Biochemist: The target is a nucleotidyltransferase from Candidatus Jorgensenbacteria.

Target sequence: MLCQAYLIRIKNHWRVLKEVMAVEPTPINKDSAIQRFELTYELAWKSTKAYLLREKDVIAPTPRDSFLEAFRARIIKDNPGWIKMGRDRNITSHTYDENIADKVYENIKGYIVLFEELKNAIEK

Starting minibinder: MTEIEMVLEEFPGLSLEVAKLLIKGFKADIEAYEKGDMSLEEIREDYEEAKTIRRKMIKLFEKMAAQ

A model of the two together, with the target as the first chain:
Amino acid sequence: MLCQAYLIRIKNHWRVLKEVMAVEPTPINKDSAIQRFELTYELAWKSTKAYLLREKDVIAPTPRDSFLEAFRARIIKDNPGWIKMGRDRNITSHTYDENIADKVYENIKGYIVLFEELKNAIEK
Amino acid sequence: MTEIEMVLEEFPGLSLEVAKLLIKGFKADIEAYEKGDMSLEEIREDYEEAKTIRRKMIKLFEKMAAQ
Repeated sequence: MLCQAYLIRIKNHWRVLKEVMAVEPTPINKDSAIQRFELTYELAWKSTKAYLLREKDVIAPTPRDSFLEAFRARIIKDNPGWIKMGRDRNITSHTYDENIADKVYENIKGYIVLFEELKNAIEK
Repeated sequence: MTEIEMVLEEFPGLSLEVAKLLIKGFKADIEAYEKGDMSLEEIREDYEEAKTIRRKMIKLFEKMAAQ
């Protein structure tokens, strides 16, 4: 129930994020894409956390633990992007610098691929 | 008030295409709430922990869920 609810939500938000990234990158549209990335990141680690507990009896209380344990369980591959997206996620919370926002925006395309890998792996 | 009007009221100048995508994003969250799979508080926590802390997004979700 909680695991399935998160799976449905991450699939939906991942799709929305992918579509937002295809829209013309005006400043307000880029800000919206960054917001969608921030939410999708939260849902990604929480859906992974719920999956690990339900299916593997593993407790992963943080985003870092969720992705580490997912790698250990062969759900995702070793990719430095998991750590980098956490850093980008934190920096967007502390700044509205357009140069930093543009850099994070450019990185989202790679993160969408990682989110896809994760959601496909936890999907039944 | 339509869902599009709710979004554009909170985000003046947002493109219609992005506004539709925001609405699409809320739909799965609203469904989880209406099915009883998640409480409003649980969904609100996900948005707040996303550290967007964008009061407009939380407000928008709550308005749509209340319909």

Structural biologist: All the structures and binding effects here come from a prediction model, not from laboratory measurements.

Biochemist: The first step is L22->E, in the binder's second helix. What happens?

Structural biologist: It is predicted to be tolerated, ranking about level with the start. Leucine rests against target R36, and glutamate forms a salt bridge with it instead. The pose shifts, and binder K24 and G25 lose backbone hydrogen bonds to target N12, perhaps offsetting the gain. The starting design remains the template, our best so far.

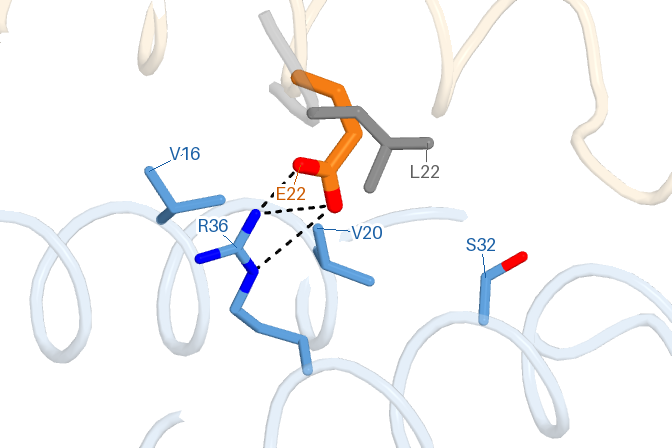
L22->E beside target V16, V20, S32 and R36, with the old side chain gray, the new one orange and target residues blue. Throughout, dashed lines are the polar contacts of just the one model drawn; the text goes by what most predictions agree on, which may be fewer bonds.

Biochemist: And A28->G, in the same helix?

Structural biologist: Computed binding is essentially unchanged. Alanine lies against target R9 and N12, while glycine only grazes N12, so that methyl group seems to contribute little. The template stays.

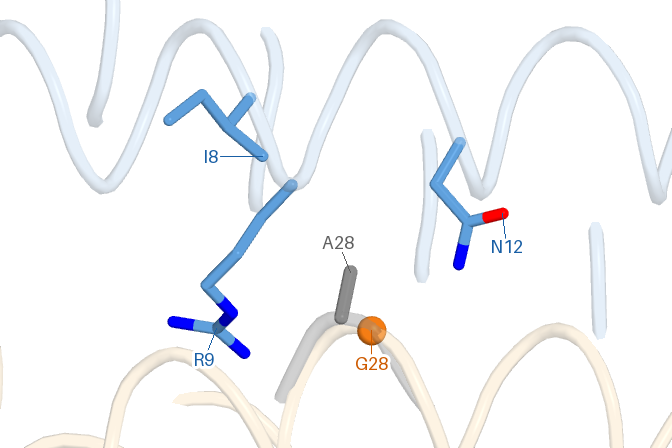
A28->G with target I8, R9 and N12.

Biochemist: What about F11->M together with L21->A?

Structural biologist: The pair ranks higher and becomes the template. In a binder loop, F11 hardly reaches target Q35, whereas flexible methionine settles against target I28 and S32. In the second helix, alanine keeps the contact with target E19 but gives up V20. Binder S15 gains a backbone hydrogen bond to target N29, while those to N12 go. Neither mutation can be credited alone.

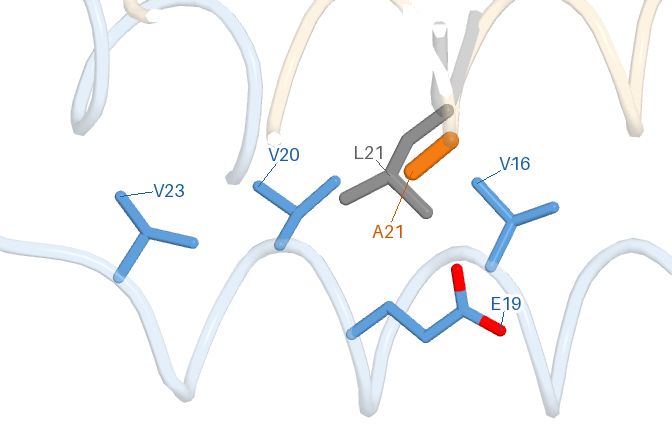
L21->A with target V16, E19, V20 and V23.

Biochemist: How do K24->N and G25->Y fare?

Structural biologist: They are predicted to be very damaging, leaving no reliable placement for the binder. In the template's second helix, K24 forms a salt bridge with target E19, and the G25 backbone hydrogen-bonds to target H13. Asparagine lacks the charge, and tyrosine may not fit where the helices come so close. Either could be responsible.

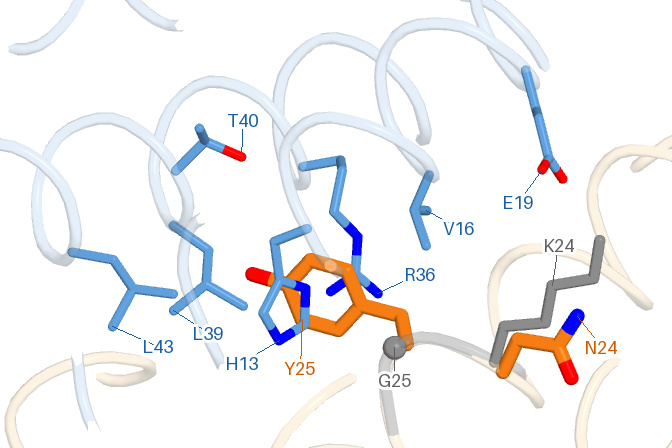
K24->N and G25->Y overlaid on the template's pose, near target H13, V16, E19 and R36.

Biochemist: What does Y47->H do in the third helix?

Structural biologist: It ranks lower, and the pose becomes uncertain. Tyrosine leans on target L39, and the smaller, more polar histidine probably covers that hydrophobic side chain less well.

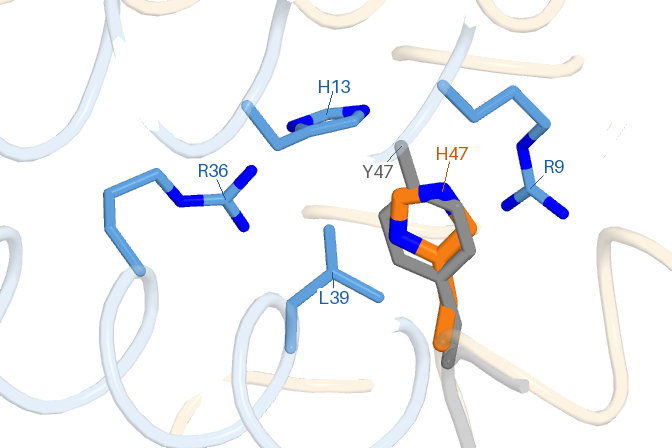
Y47->H with target R9, H13, R36 and L39.

Biochemist: Suppose we combine D29->L and D46->F.

Structural biologist: Computed binding goes down sharply, with no dependable pose. From the second and third helices, both aspartates form salt bridges with target R9. D29 also hydrogen-bonds to target H13, while D46 hydrogen-bonds to target Y6 and pairs with K46. Hydrophobic replacements would leave this basic patch without its partners, a likely cause of the drop.

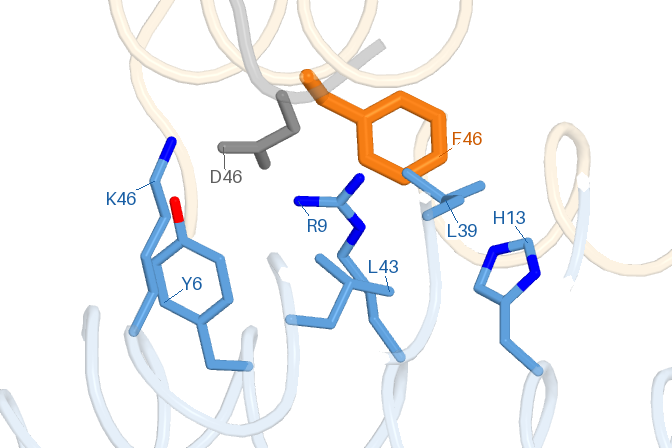
D46->F overlaid on the template's pose, near target Y6, R9, L43 and K46.

Biochemist: What about E49->Q, in the third helix?

Structural biologist: It ranks worse. Glutamate sits close to the like charge of target E42 but forms a salt bridge with target K46. Glutamine removes both effects, keeping the contact with E42 and a backbone hydrogen bond to target R89. Apparently, relieving the repulsion does not make up for the lost bridge.

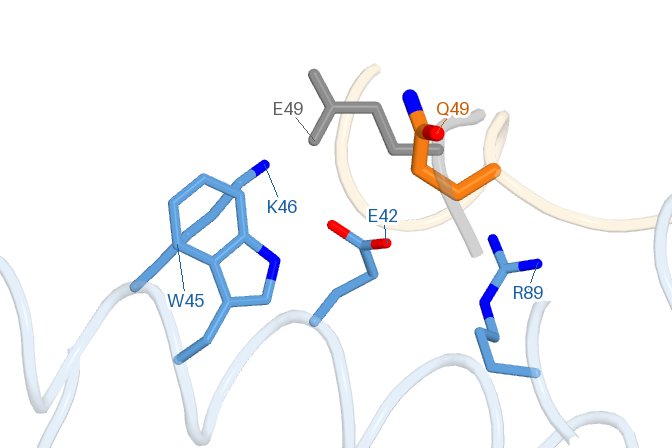
E49->Q with target E42, W45, K46 and R89.

Biochemist: This step brings G13->Q, A21->F and D29->S. What is the result?

Structural biologist: The modelled interface deteriorates badly, and the binder has no convincing position. Loop residue G13 only skims target I28, A21 lies against target E19, and D29 engages target R9 and H13. Lost loop flexibility, added bulk or the missing charge could each explain it.

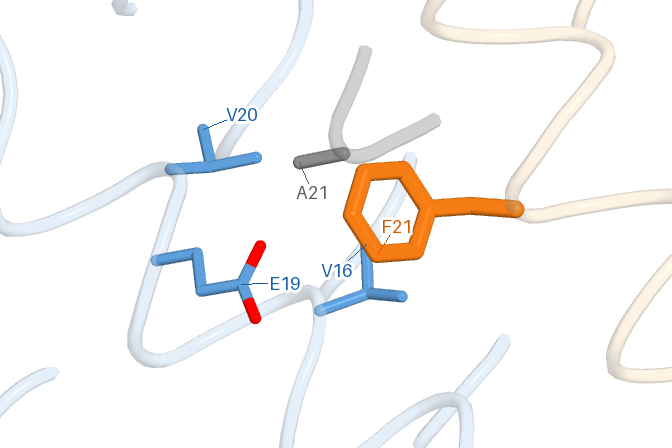
A21->F overlaid on the template's pose, near target V16, E19 and V20.

Biochemist: And K51->R, in the loop after the third helix?

Structural biologist: Computed binding goes down. Lysine brushes target E38 and S93, and arginine brushes target R89 and S93. Such faint contacts do not explain the loss.

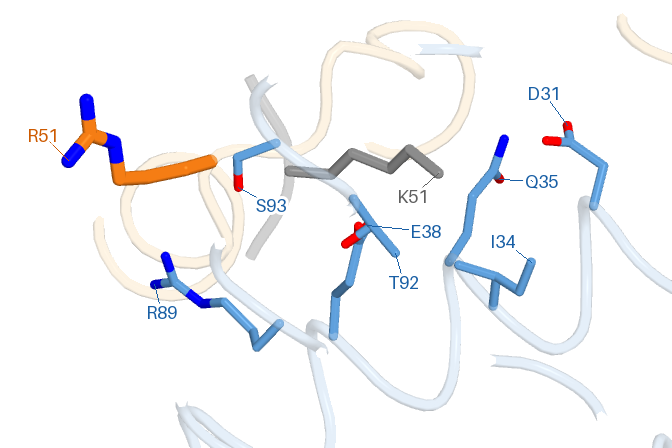
K51->R with target E38, R89, T92 and S93.

Biochemist: How about F26->L with A28->L?

Structural biologist: That ranks far lower, without a trustworthy pose. Both are in the second helix, where F26 has only glancing contact with target H13 and R36, and A28 meets target N12. Since glycine is tolerated at 28, leucine may be too large there, but losing F26 could also disturb the binder's own fold.

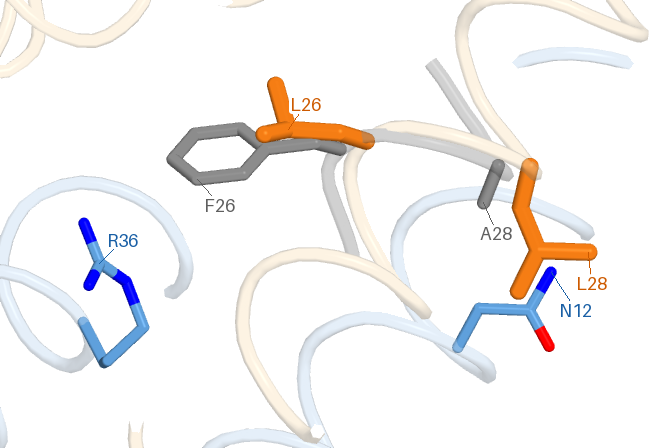
F26->L and A28->L with target N12 and R36.

Biochemist: What does V18->Y give, earlier in that helix?

Structural biologist: It is predicted to be severely damaging, and the binder no longer docks convincingly. Valine nestles among target V20, V23 and N29, a largely hydrophobic niche that is probably too tight for tyrosine.

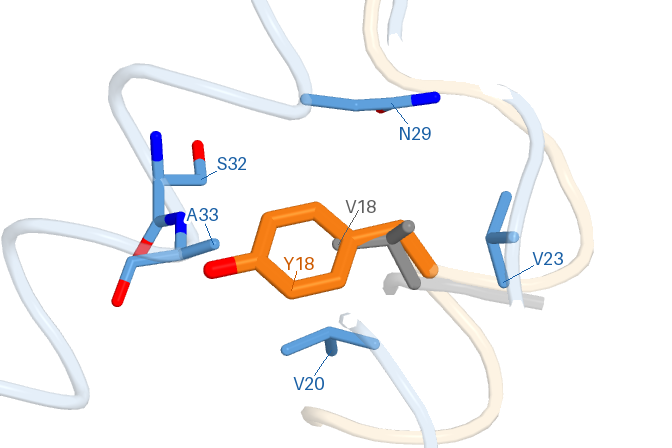
V18->Y with target V20, V23, N29, S32 and A33.

Biochemist: What happens with E49->K?

Structural biologist: Computed binding goes up strongly, making this the new template. Lysine keeps the contact with target E42 and the backbone hydrogen bond to R89, but loses the bridge to target K46. Nearby, binder A50 gains contact with target Q35, and binder K51 a backbone hydrogen bond to target E38, though binder D46 lets go of target Y6 and L43. Because neutral glutamine ranks worse, I infer that positive charge near E42 helps, although no salt bridge to it appears.

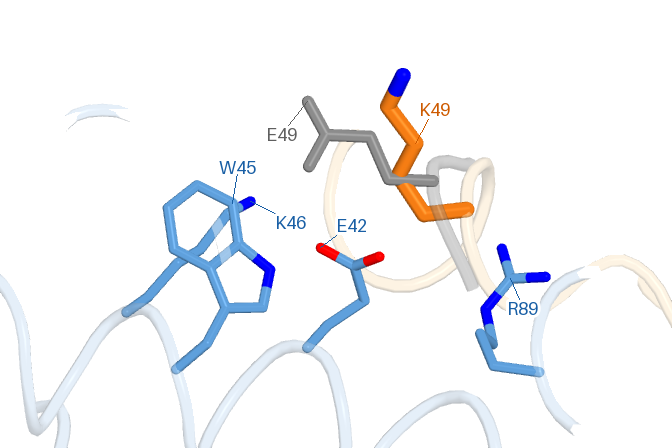
E49->K with target E42, W45, K46 and R89.

Biochemist: And T52->A, in the following loop?

Structural biologist: The modelled interface deteriorates greatly. Threonine fits against target D31, I34 and Q35, and its hydroxyl hydrogen-bonds to target E38. Alanine retains just the Q35 contact and a backbone bond to E38. The site seems to reward a small side chain that is both branched and polar.

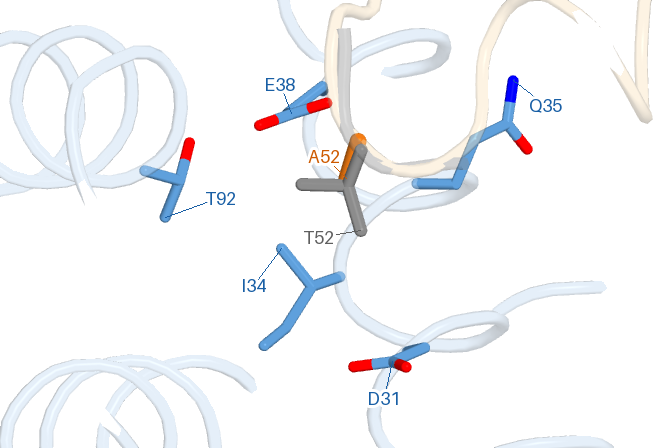
T52->A with target D31, I34, Q35, E38 and T92.

Biochemist: What comes of V18->Q, K49->L and A50->F together?

Structural biologist: They rank far worse, with no credible binding arrangement. Glutamine brings polarity to the niche at target V20 and V23, leucine removes the charge beside target E42, and phenylalanine may crowd the spot where loop residue A50 meets target Q35, E38 and L39. Their effects cannot be separated.

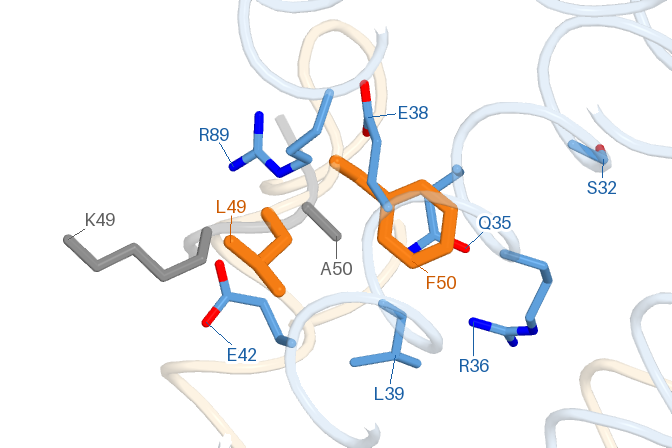
K49->L and A50->F overlaid on the template's pose, near target Q35, E38, L39 and E42.

Biochemist: How does L22->Q do alongside M38->A?

Structural biologist: Computed binding falls a long way. Glutamine adds hydrogen bonds to target S32 and R36. However, loop residue M38 covers target A5, Y6 and R9, and alanine scarcely reaches R9, while binder D29 and I43 also lose packing against that arginine. With glutamate tolerated at 22, I suspect the loss of methionine, though it is not tested alone.

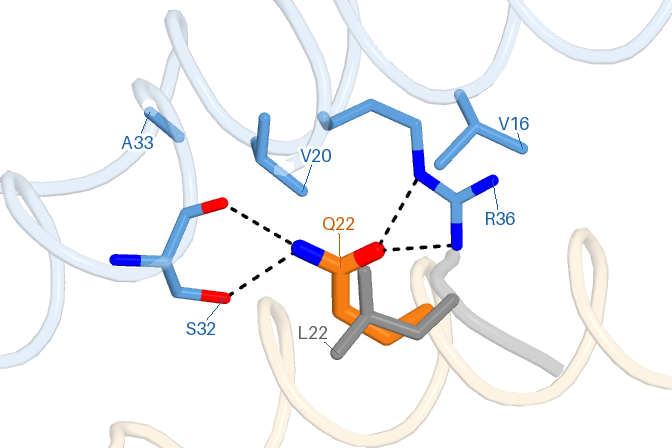
L22->Q with target V20, S32, A33 and R36.

Biochemist: What about D46->T with A50->K?

Structural biologist: The combination is predicted to be highly damaging, and its pose is unreliable. Threonine cannot replace the aspartate's salt bridges to target R9 and K46. Lysine might seem to suit target E38, but it may be too long for alanine's place between target Q35 and L39.

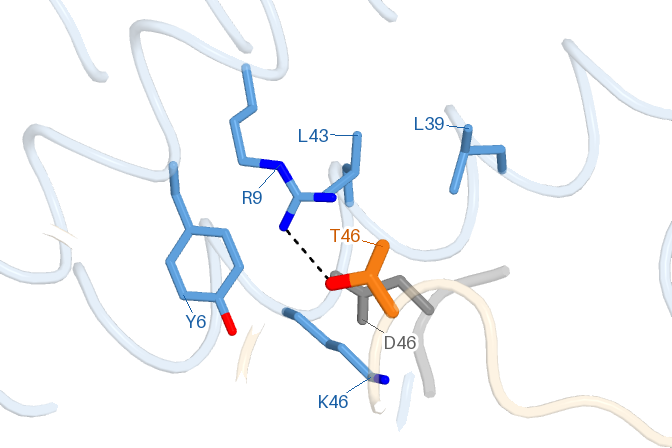
D46->T with target Y6, R9, L39, L43 and K46.

Biochemist: And E3->N, A32->L and I53->N?

Structural biologist: The modelled interface improves, so all are carried forward. Position 3, in the first helix, has no lasting target contact either way. In the second helix, L32 reaches target I8 as well as the R9 that alanine touches. Loop residue 53 gives up packing against target D31 and Q35, merely skimming D31 and S32. Binder D46 also regains its hydrogen bond to target Y6. Leucine's added hydrophobic contact is a plausible cause, but it is not isolated.

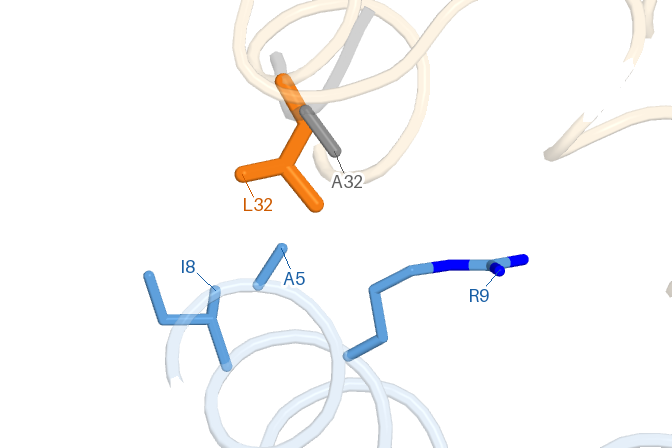
A32->L with target A5, I8 and R9.

Biochemist: Which design is best overall?

Structural biologist: This last template, carrying E3->N, F11->M, L21->A, A32->L, E49->K and I53->N. It ranks far higher than the start, and its interface is predicted with confidence.

Final sequence: MTNIEMVLEEMPGLSLEVAKALIKGFKADIELYEKGDMSLEEIREDYEKAKTNRRKMIKLFEKMAAQ

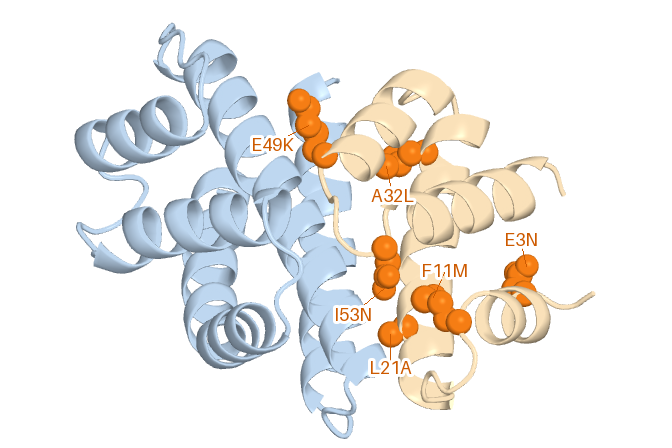
The final complex, with the target pale blue, the binder pale orange and side chains that differ from the start as orange spheres.

Biochemist: So what does this target want from a binder?

Structural biologist: The predictions favor acidic residues at binder positions 29 and 46, facing target R9, H13 and K46, with hydrophobic cover nearby from M38 and perhaps L32. They favor lysine at 49 beside target E42, threonine at 52 bonding to target E38, a compact hydrophobic residue at 18 against target V20 and V23, and tyrosine at 47 over target L39. Binder K24 pairs with target E19, though its value is not isolated.

They argue against tyrosine at 18, histidine at 47, glutamine at 49, arginine at 51 and alanine at 52. Less certainly, since the evidence comes from combined mutations, they favor keeping binder positions 21, 25, 28 and 50 small and avoiding the loss of either aspartate or M38.